# A helical minibinder on the tyrosine recombinase XerD

The surface this binder covers on XerD, a tyrosine recombinase from Clostridium, is made of several helices and the loops between them. It is rich in arginine, lysine and histidine, with hydrophobic side chains scattered among them. The 89-residue minibinder lies across it mainly through helices 1 and 3.

Target sequence: MRPASIKTYEDVVYHIWYKFYNKEGLIKDITKDLFDNFIMFLKQKMNEKDSSIQSNIKKMRTILYYFMKLGYLEKFKIDNIKVDKDSIETYTDEELKILLEKPNLERCTFVQYRNWCIINFLLATGARISSIINIKIEDLDFENDLVTYRHTKNRKKHIVPISKSLREILIEYLQYRQSAEKSDYLFVTAFGDKCGRINLVASINDYNRKRGVMRTGVHKFRHTFAKKWVMSGGNIFKLQKILQHSTMEMVKNYVNIFNSD

Starting binder: MEEDEIYTEFEARYLEAEDEFDDAVEDYENGNPDSKKKFKKLKKKVRDLIKELKVFAKYAKETGSPFYIEAKSIVKFLKVILKVIKKLL

Here is the predicted structure of the unmutated complex.
């Protein structure tokens, strides 16, 4: 066994296993049930991805099987959990359920409500945050269920469909939008001003963390949209247009990653 | 908190670089002579961002931070951007 391999096993025992199992605990008391609880511990308290959990399970399995061979504990079978290789981070359905729970309109701040609306918009359309910042109320066409995205200069406008559920959310949002007289922009600050990129990203990430989704990222909403599109068999050329990517190379990244297994 | 602010700043810089990249590619395809200058400037910006983000990701991994996976994912997208810039230059 190479020195780096030995260090890896030491790291699992010292930094992970002993956080779960008391150092004074007896080896003979390690059962299948205890090991199943260790797996749950890795998932829930260590916040590890399935690939890291599988690696830690494999290493502990090697150690425990050796002790079983020596007779230090009763033999039992340890199976690896199945690992999905996913190098693009998206929100899980469970995380989305938490993030998409509508705030209590009687008790929430405007910013909380606005961020909920923006998250619905991002997930429904795959929009860029820069597009969100620049949407004006006149860019919404509720008669044809379309939104037009603006760009900073003489670029061509992008028109994308609005789902029925997003339409209903936007109509409600327009009733609660601050300072209808002050700004033509759809999504505004609490003072009715155009949103800035850095502040909006920070606001949405704070919203996610306050709801307990600690692995937050505004870019992950767009990735989640792309994953759902690809997994549903959606047209890849249409996806490129919706995501406003100038090259197919960027879209191929989603296709190769989400379809590789 | 401090890691959250650092991560958020990296994410904002990535989103800006992605916008700038797609703008520059459109200019290139339309024959705009400024596109090569934009790519050279963006190439440096993306290289610096990748370098800095890799340092952050290494620190985040060593400390058990929830951001190390997301940082690695952003580096992957930045590397795709860099690859295309080099091809078009």
């Amino acid at each position: 066994m190479r020195p780096a391999s030995i260090k890896t096993y030491e790291d699992v025992v010292y930094h992970i296993w002993y956080k779960f199992y008391n150092k004074e605990g007896l080896i003979k008391d390690i059962t299948k049930d205890l090991f199943d609880n260790f797996i749950m511990f890795l998932k829930q308290k260590m916040n590890e991805k399935d690939s890291s959990i599988q690696s830690n399970i494999k290493k502990m399995r090697t150690i425990l099987y050796y002790f079983m061979k020596l007779g230090y504990l009763e033999k039992f079978k340890i199976d690896n959990i199945k690992v999905d290789k996913d190098s693009i981070e998206t929100y899980t359905d469970e995380e989305l359920k938490i993030l998409l729970e509508k705030p209590n309109l009687e008790r929430c701040t405007f910013v909380q409500y606005r961020n909920w609306c923006i998250i619905n918009f991002l997930l429904a359309t795959g929009a860029r945050i820069s597009s969100i910042i620049n949407i004006k109320i006149e860019d919404l066409d509720f008669e044809n269920d379309l939104v037009t995205y603006r760009h900073t200069k003489n670029r061509k406008k992008h028109i994308v469909p609005i789902s029925k559920s997003l339409r209903e959310i936007l109509i409600e949002y327009l009733q609660y939008r601050q300072s209808a007289e002050k700004s033509d922009y759809l999504f505004v600050t609490a003072f009715g001003d155009k949103c800035g990129r850095i502040n909006l990203v920070a606001s949405i990430n704070d919203y996610n963390r306050k709801r307990g989704v600690m692995r937050t990222g505004v870019h992950k909403f767009r990735h989640t949209f792309a994953k759902k599109w690809v997994m549903s068999g959606g047209n890849i050329f249409k996806l490129q247009k919706i995501l406003q990517h100038s090259t197919m190379e960027m879209v191929k990244n989603y296709v190769n990653i989400f379809n590789s297994d | 908190m401090e890691e959250d602010e650092i991560y958020t700043e990296f994410e904002a810089r990535y989103l800006e670089a992605e916008d700038e990249f797609d703008d520059a590619v459109e200019d290139y395809e339309n024959g705009n002579p400024d596109s090569k200058k934009k790519f050279k400037k963006l190439k440096k910006k993306v290289r610096d961002l990748i370098k800095e983000l890799k340092v952050f990701a290494k620190y985040a991994k060593e400390t058990g931070s929830p951001f190390y996976i997301e940082a690695k994912s952003i580096v992957k997208f930045l590397k795709v951007i860099l690859k295309v810039i080099k091809k078009l230059l």

All structures and outcomes here are computed rather than measured, and changes in binding reflect how a structure prediction model rates each interface. Every mutation is in the binder, and each mutant is compared with the parent, the best design up to that point.

## The polar face of helix 1

What happens with D19→W/D23→Y?

Predicted binding is greatly reduced, and the starting design remains the parent. Binder D19 forms salt bridges with target R128 and R197 and hydrogen-bonds to S130, while binder D23 has no steady partner. The mutant docks differently, with W19 against target Y65, M68, K75, F76 and K77, and Y23 grazing K75. The added aromatics may favor this other patch, but their effects cannot be separated.

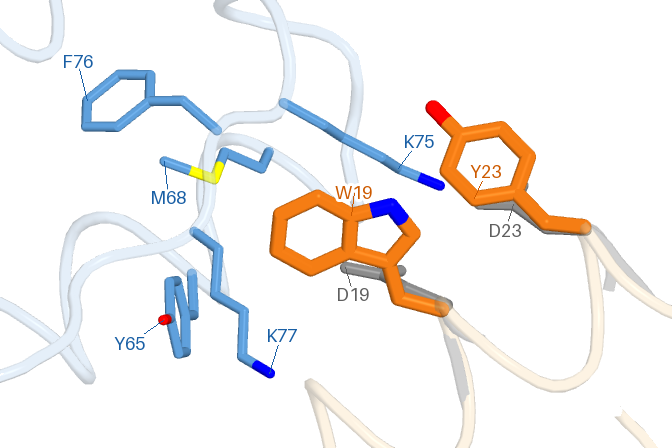
D19→W/D23→Y near target Y65, M68, K75, F76 and K77, with the old binder laid onto the new pose, old side chains gray, new ones orange and target residues blue. These views use one predicted model apiece and draw its polar contacts as dashes; only those that persist from model to model count as bonds in the text.

How does E11→P fare?

It sharply reduces predicted binding, so the parent stays. Binder E11 hydrogen-bonds to target N205 and H219 and to the backbone of V218 and H219, while lying against G217. The mutant has no reliable docking position. Proline cannot make those bonds and probably distorts helix 1 as well.

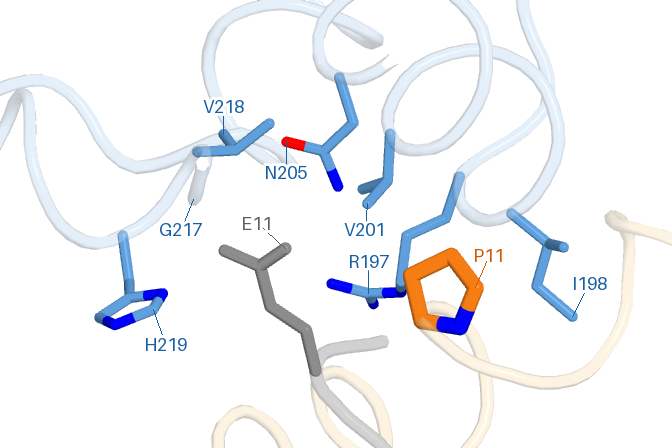
E11→P laid onto the parent's pose, near target N205, G217, V218 and H219.

What about E11→K?

Predicted binding is again greatly reduced, with no dependable pose, and the mutation is dropped. Lysine suits a helix, but its positive tip cannot accept hydrogen bonds from backbone amides as a carboxylate can. Together, the two substitutions suggest that the glutamate itself anchors the binder.

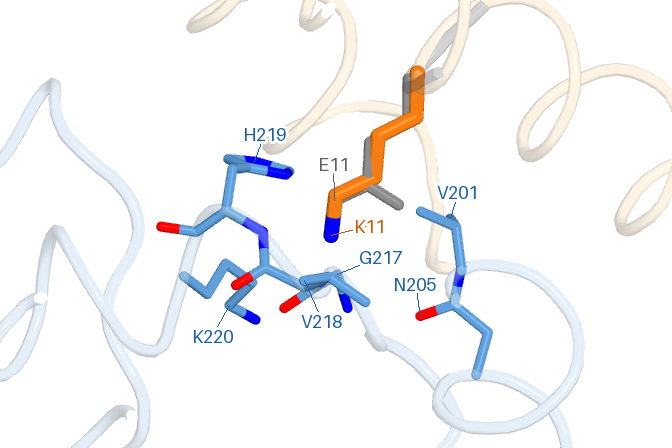
E11→K laid onto the parent's pose, near target N205, V218, H219 and K220.

## Helix 3 and the neighboring end of helix 1

What does V25→A/K76→F do?

Predicted binding is improved, and this mutant becomes the parent. Binder V25 rests on target S246 and T247, which the smaller alanine only brushes. At binder position 76, a lysine against target S87 gives way to a phenylalanine against N253. The ring may cover this surface better, and it removes a positive charge facing a basic target, but either mutation could be responsible.

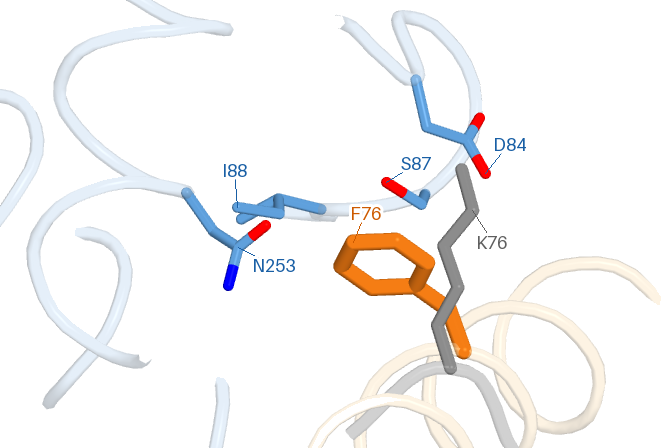
K76→F with target D84, S87, I88 and N253.

How does D22→E/E70→D compare?

Predicted binding is essentially unchanged, and the parent is kept. The longer E22 still hydrogen-bonds to target H245 and S246, though it loses the aspartate's salt bridge to R128. The shorter D70 keeps its salt bridges to target R215 and K220 but packs less closely. Both acids appear to tolerate a change in length, unless opposing effects cancel.

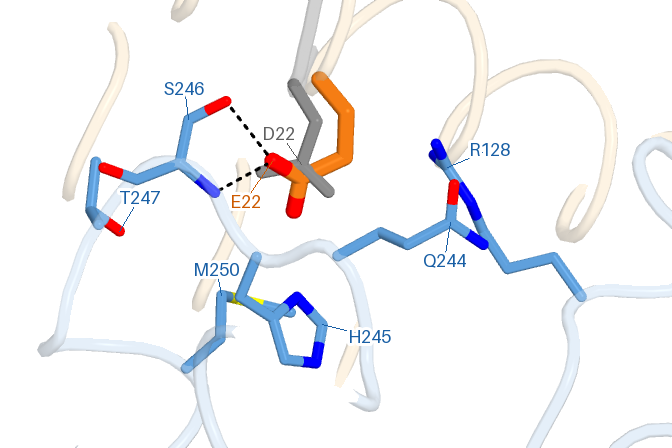
D22→E with target R128, H245, S246 and T247.

What is the effect of F77→L?

This mutation improves predicted binding and is carried forward. Leucine sits against target I88 and H223, just as phenylalanine does, so the differences lie nearby. Binder F76 shifts from target N253 to I257, binder V80 reaches N253, and binder S73 gains a hydrogen bond to the backbone of target E89. A smaller hydrophobic residue plausibly lets helix 3 settle more snugly.

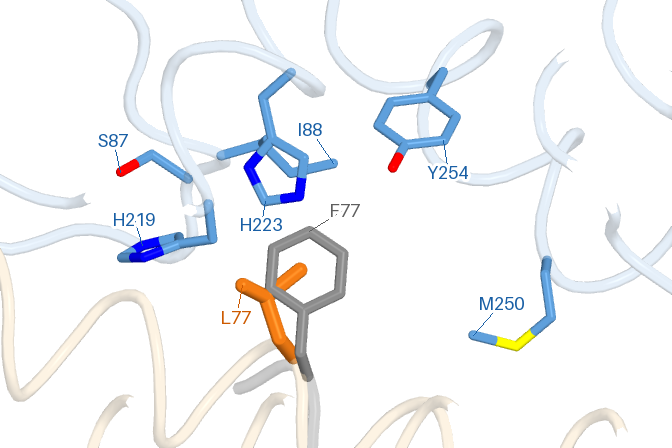
F77→L with target I88, H219, H223 and Y254.

## Around target H219 and the flanking loops

Where does Y14→E/E26→L lead?

Predicted binding is greatly reduced, and neither mutation is retained. Binder Y14 leans on target H219, whereas E14 finds no stable partner. L26 touches target R155, as E26 does. Binder D22 also loses hydrogen bonds to target H245 and the S246 backbone. The missing ring is a likely contributor, although the pair leaves this unproven.

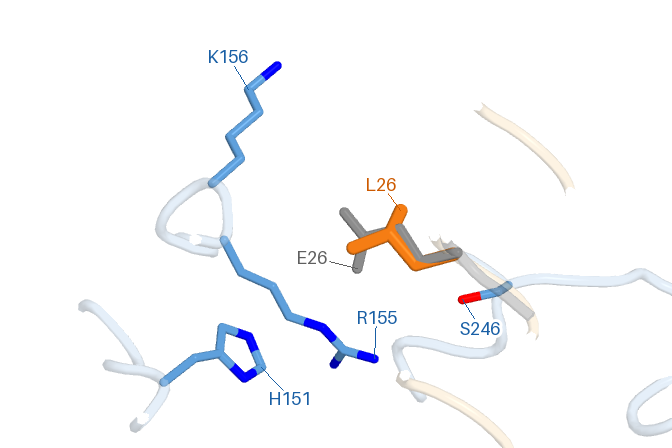
E26→L with target H151, R155, K156 and S246.

How does E16→R/D19→L/D22→E/S73→R behave?

There is a large reduction in predicted binding, and the parent stands. No trustworthy pose emerges. In the parent, binder E16 lies near target R197, D19 and D22 pair with R128, and S73 bonds to the backbone of target S87 and E89. Adding arginines while removing acids may cause repulsion from this basic surface, but no single mutation can be blamed.

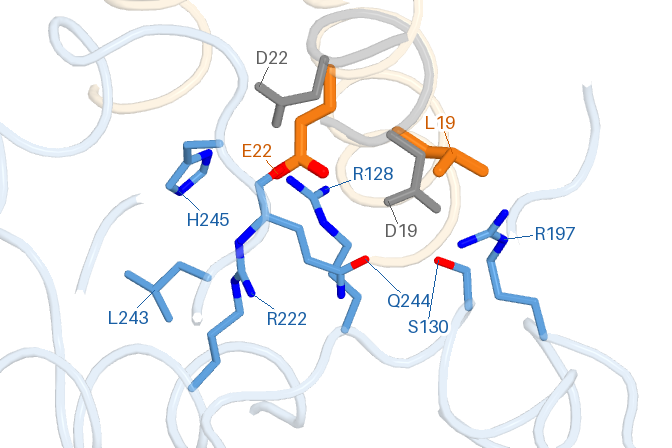
D22→E and D19→L laid onto the parent's pose, near target R128, S130, R197 and H245.

What comes of D4→V/V46→I/S73→E/V80→I?

Predicted binding is reduced, so the set is discarded. Binder V4 still touches target R209 but cannot form the aspartate's salt bridge. E73 gains hydrogen bonds to target H219 and H223 while losing serine's bond to the S87 backbone, and binder Y14 loses contact with H219. Binder position 46 has no steady target contact, and I80 keeps valine's partners, target M250 and N253. New hydrogen bonds evidently do not guarantee a better interface.

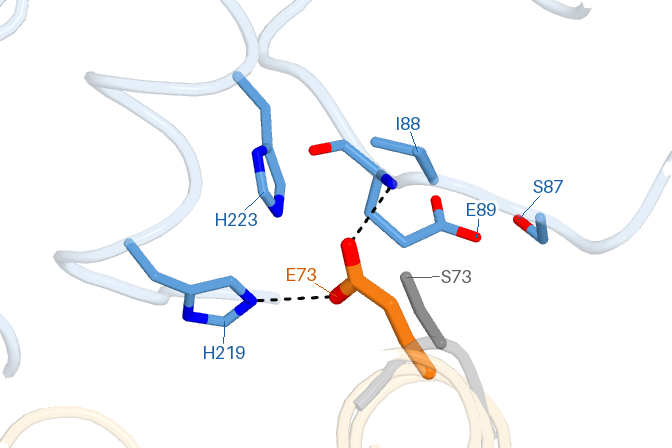
S73→E with target S87, I88, E89, H219 and H223.

Does E26→Q make a difference?

Predicted binding is about the same, and the parent keeps its glutamate. Binder E26 rests on target R155, while glutamine only skims N154, R155, K156 and S246. Negative charge seems dispensable at this edge.

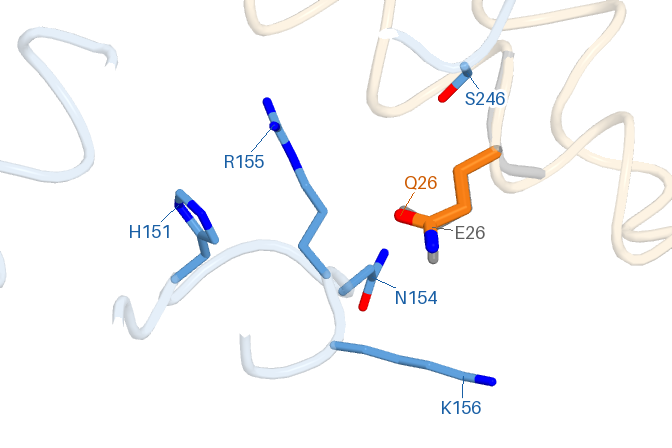
E26→Q with target N154, R155, K156 and S246.

And S73→N?

It reduces predicted binding and is not adopted. Asparagine still touches target E89 but loses serine's hydrogen bonds to the backbone of S87 and E89. Nearby, binder I69 leaves target E89, and binder E70 loses its salt bridge to target K220. A small hydroxyl probably fits this loop better than a larger amide.

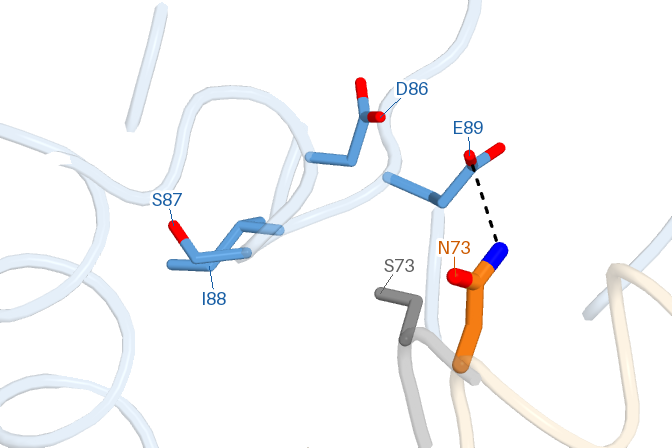
S73→N with target D86, S87, I88 and E89.

## The flanks of helices 1 and 3

What follows from A12→V/E26→Q/F67→L/V84→I?

Predicted binding is improved, making this the new parent. Binder A12 hardly reaches the target, but V12 packs against I198 and V201. Binder I84 adds target M250 to valine's contact with E249, although binder V80 loses M250. Q26 and L67 make only glancing contacts. Since E26→Q is neutral alone, the extra hydrophobic packing is a reasonable explanation, though neither V12 nor I84 is tested separately.

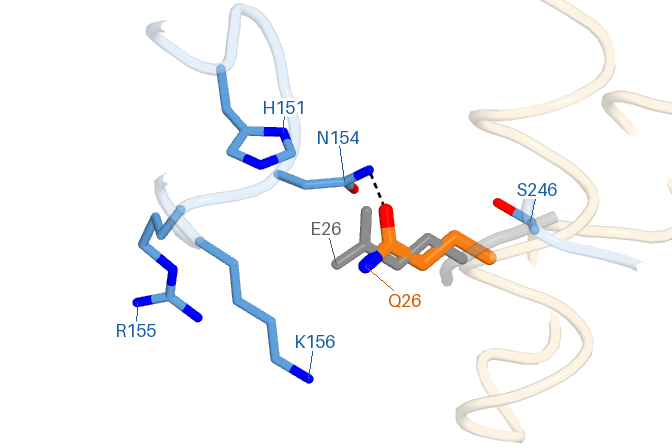
E26→Q with target H151, N154, K156 and S246.

How does the interface respond to F21→N/E70→Q?

Predicted binding is roughly unchanged, and the parent stays. Binder N21 gives up phenylalanine's contact with target M250, which also loses binder I81 and I84 but gains L77. Q70 replaces salt bridges to target R215 and K220 with a hydrogen bond to K220. It also removes a negative charge beside target E89, which may offset the loss.

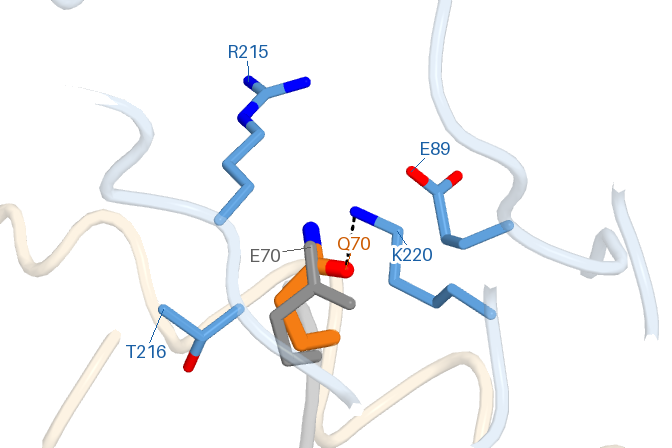
E70→Q with target E89, R215, T216 and K220.

What does E18→D change?

It leaves predicted binding much as it is and is not carried forward. Binder E18 makes only faint contacts, whereas D18 forms a salt bridge with target R128. Meanwhile, binder D22 loses its hydrogen bond to target H245 and binder I81 leaves target M250, so gains and losses may balance.

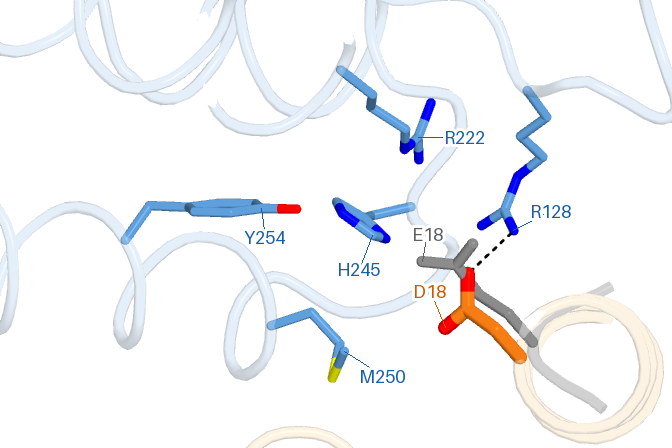
E18→D with target R128, R222, H245, M250 and Y254.

What results from E16→R/E18→L/D19→Y/A25→G?

Predicted binding is strongly reduced, and the parent is retained. The mutant cannot be placed on the target with confidence. It strips away the acids facing target R128 and R197, puts an arginine where binder E16 touches R197, and adds a helix-weakening glycine. Any of these could contribute.

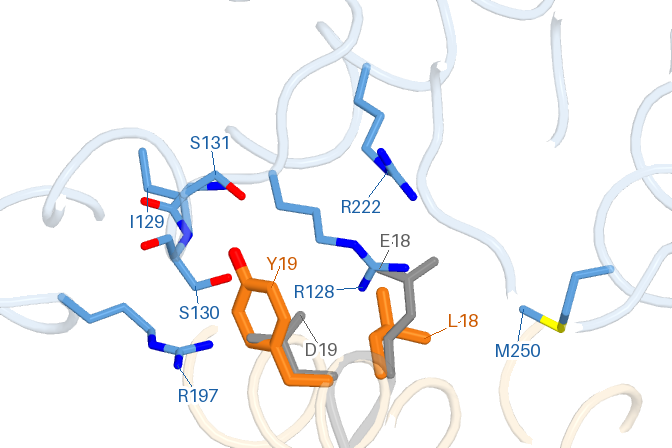
D19→Y and E18→L laid onto the parent's pose, near target R128, S130, R197 and R222.

What does D19→L do alone?

Predicted binding is effectively unchanged, and the parent keeps D19. Leucine loses the salt bridges to target R128 and R197 and the hydrogen bond to S130. However, binder E16 now pairs with R197 and binder E18 with R128. These neighbors seem to stand in for D19, which may explain why the mutants that replace both D19 and E16 fare so poorly.

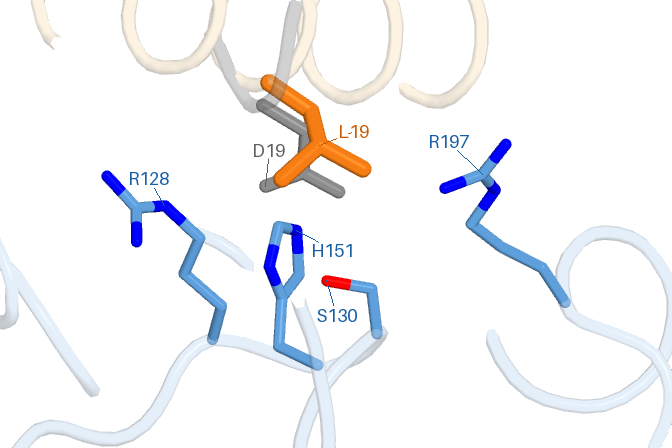
D19→L with target R128, S130, H151 and R197.

How does E29→K turn out?

Predicted binding is unchanged overall, so the parent remains. Binder E29 grazes target S246 and T247, while lysine hydrogen-bonds to the S246 backbone. Binder D23 and D27 also pick up polar contacts with target R155 and N154, respectively. The contacts do not explain why these additions bring no clear gain.

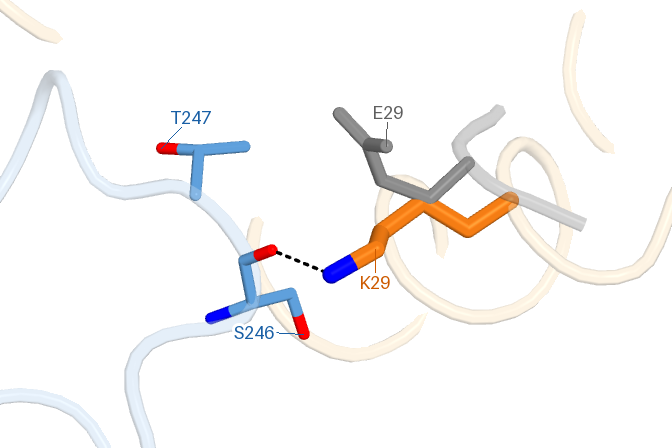
E29→K with target S246 and T247.

## The interface as a whole

The best design carries A12→V/V25→A/E26→Q/F67→L/K76→F/F77→L/V84→I. Its predicted binding is greatly improved over the start, and its interface is modelled with confidence.

Final binder: MEEDEIYTEFEVRYLEAEDEFDDAAQDYENGNPDSKKKFKKLKKKVRDLIKELKVFAKYAKETGSPLYIEAKSIVFLLKVILKIIKKLL

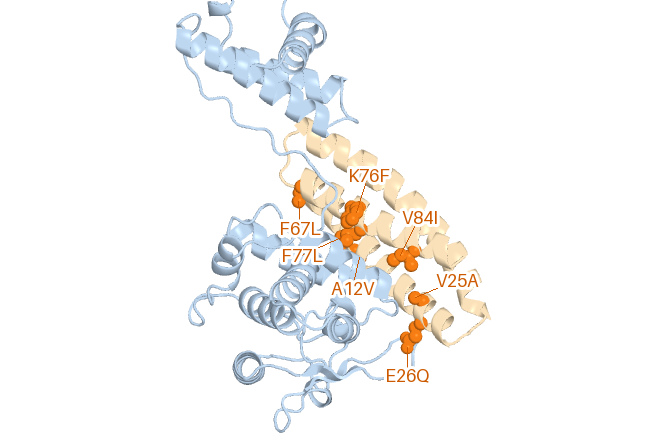
The whole final complex, with the target pale blue, the binder pale orange and side chains that differ from the start as orange spheres.

The predictions favor a binder with a few precise polar anchors. The clearest is E11, whose carboxylate meets target N205, H219 and the nearby backbone. Binder position 73 does best as a small serine bonding to the backbone of target S87 and E89. Binder Y14, against target H219, is probably worth preserving too.

Around these anchors, the predictions favor well-fitted hydrophobic side chains. Leucine is preferred to phenylalanine at binder position 77, against target I88 and H223. Binder V12 on target I198 and V201, F76 near I88 and I257, and I84 on M250 all belong to improved mutants, though none is isolated.

Binder positions 16, 18, 19 and 22 appear to work as an acidic group facing target R128 and R197, from which D19 alone can be spared. Binder positions 21, 26, 29 and 70 tolerate some change. The predictions argue against proline or lysine at position 11 and larger residues at 73. Less certainly, they also disfavor removing several of the acids at once or adding aromatics at both 19 and 23.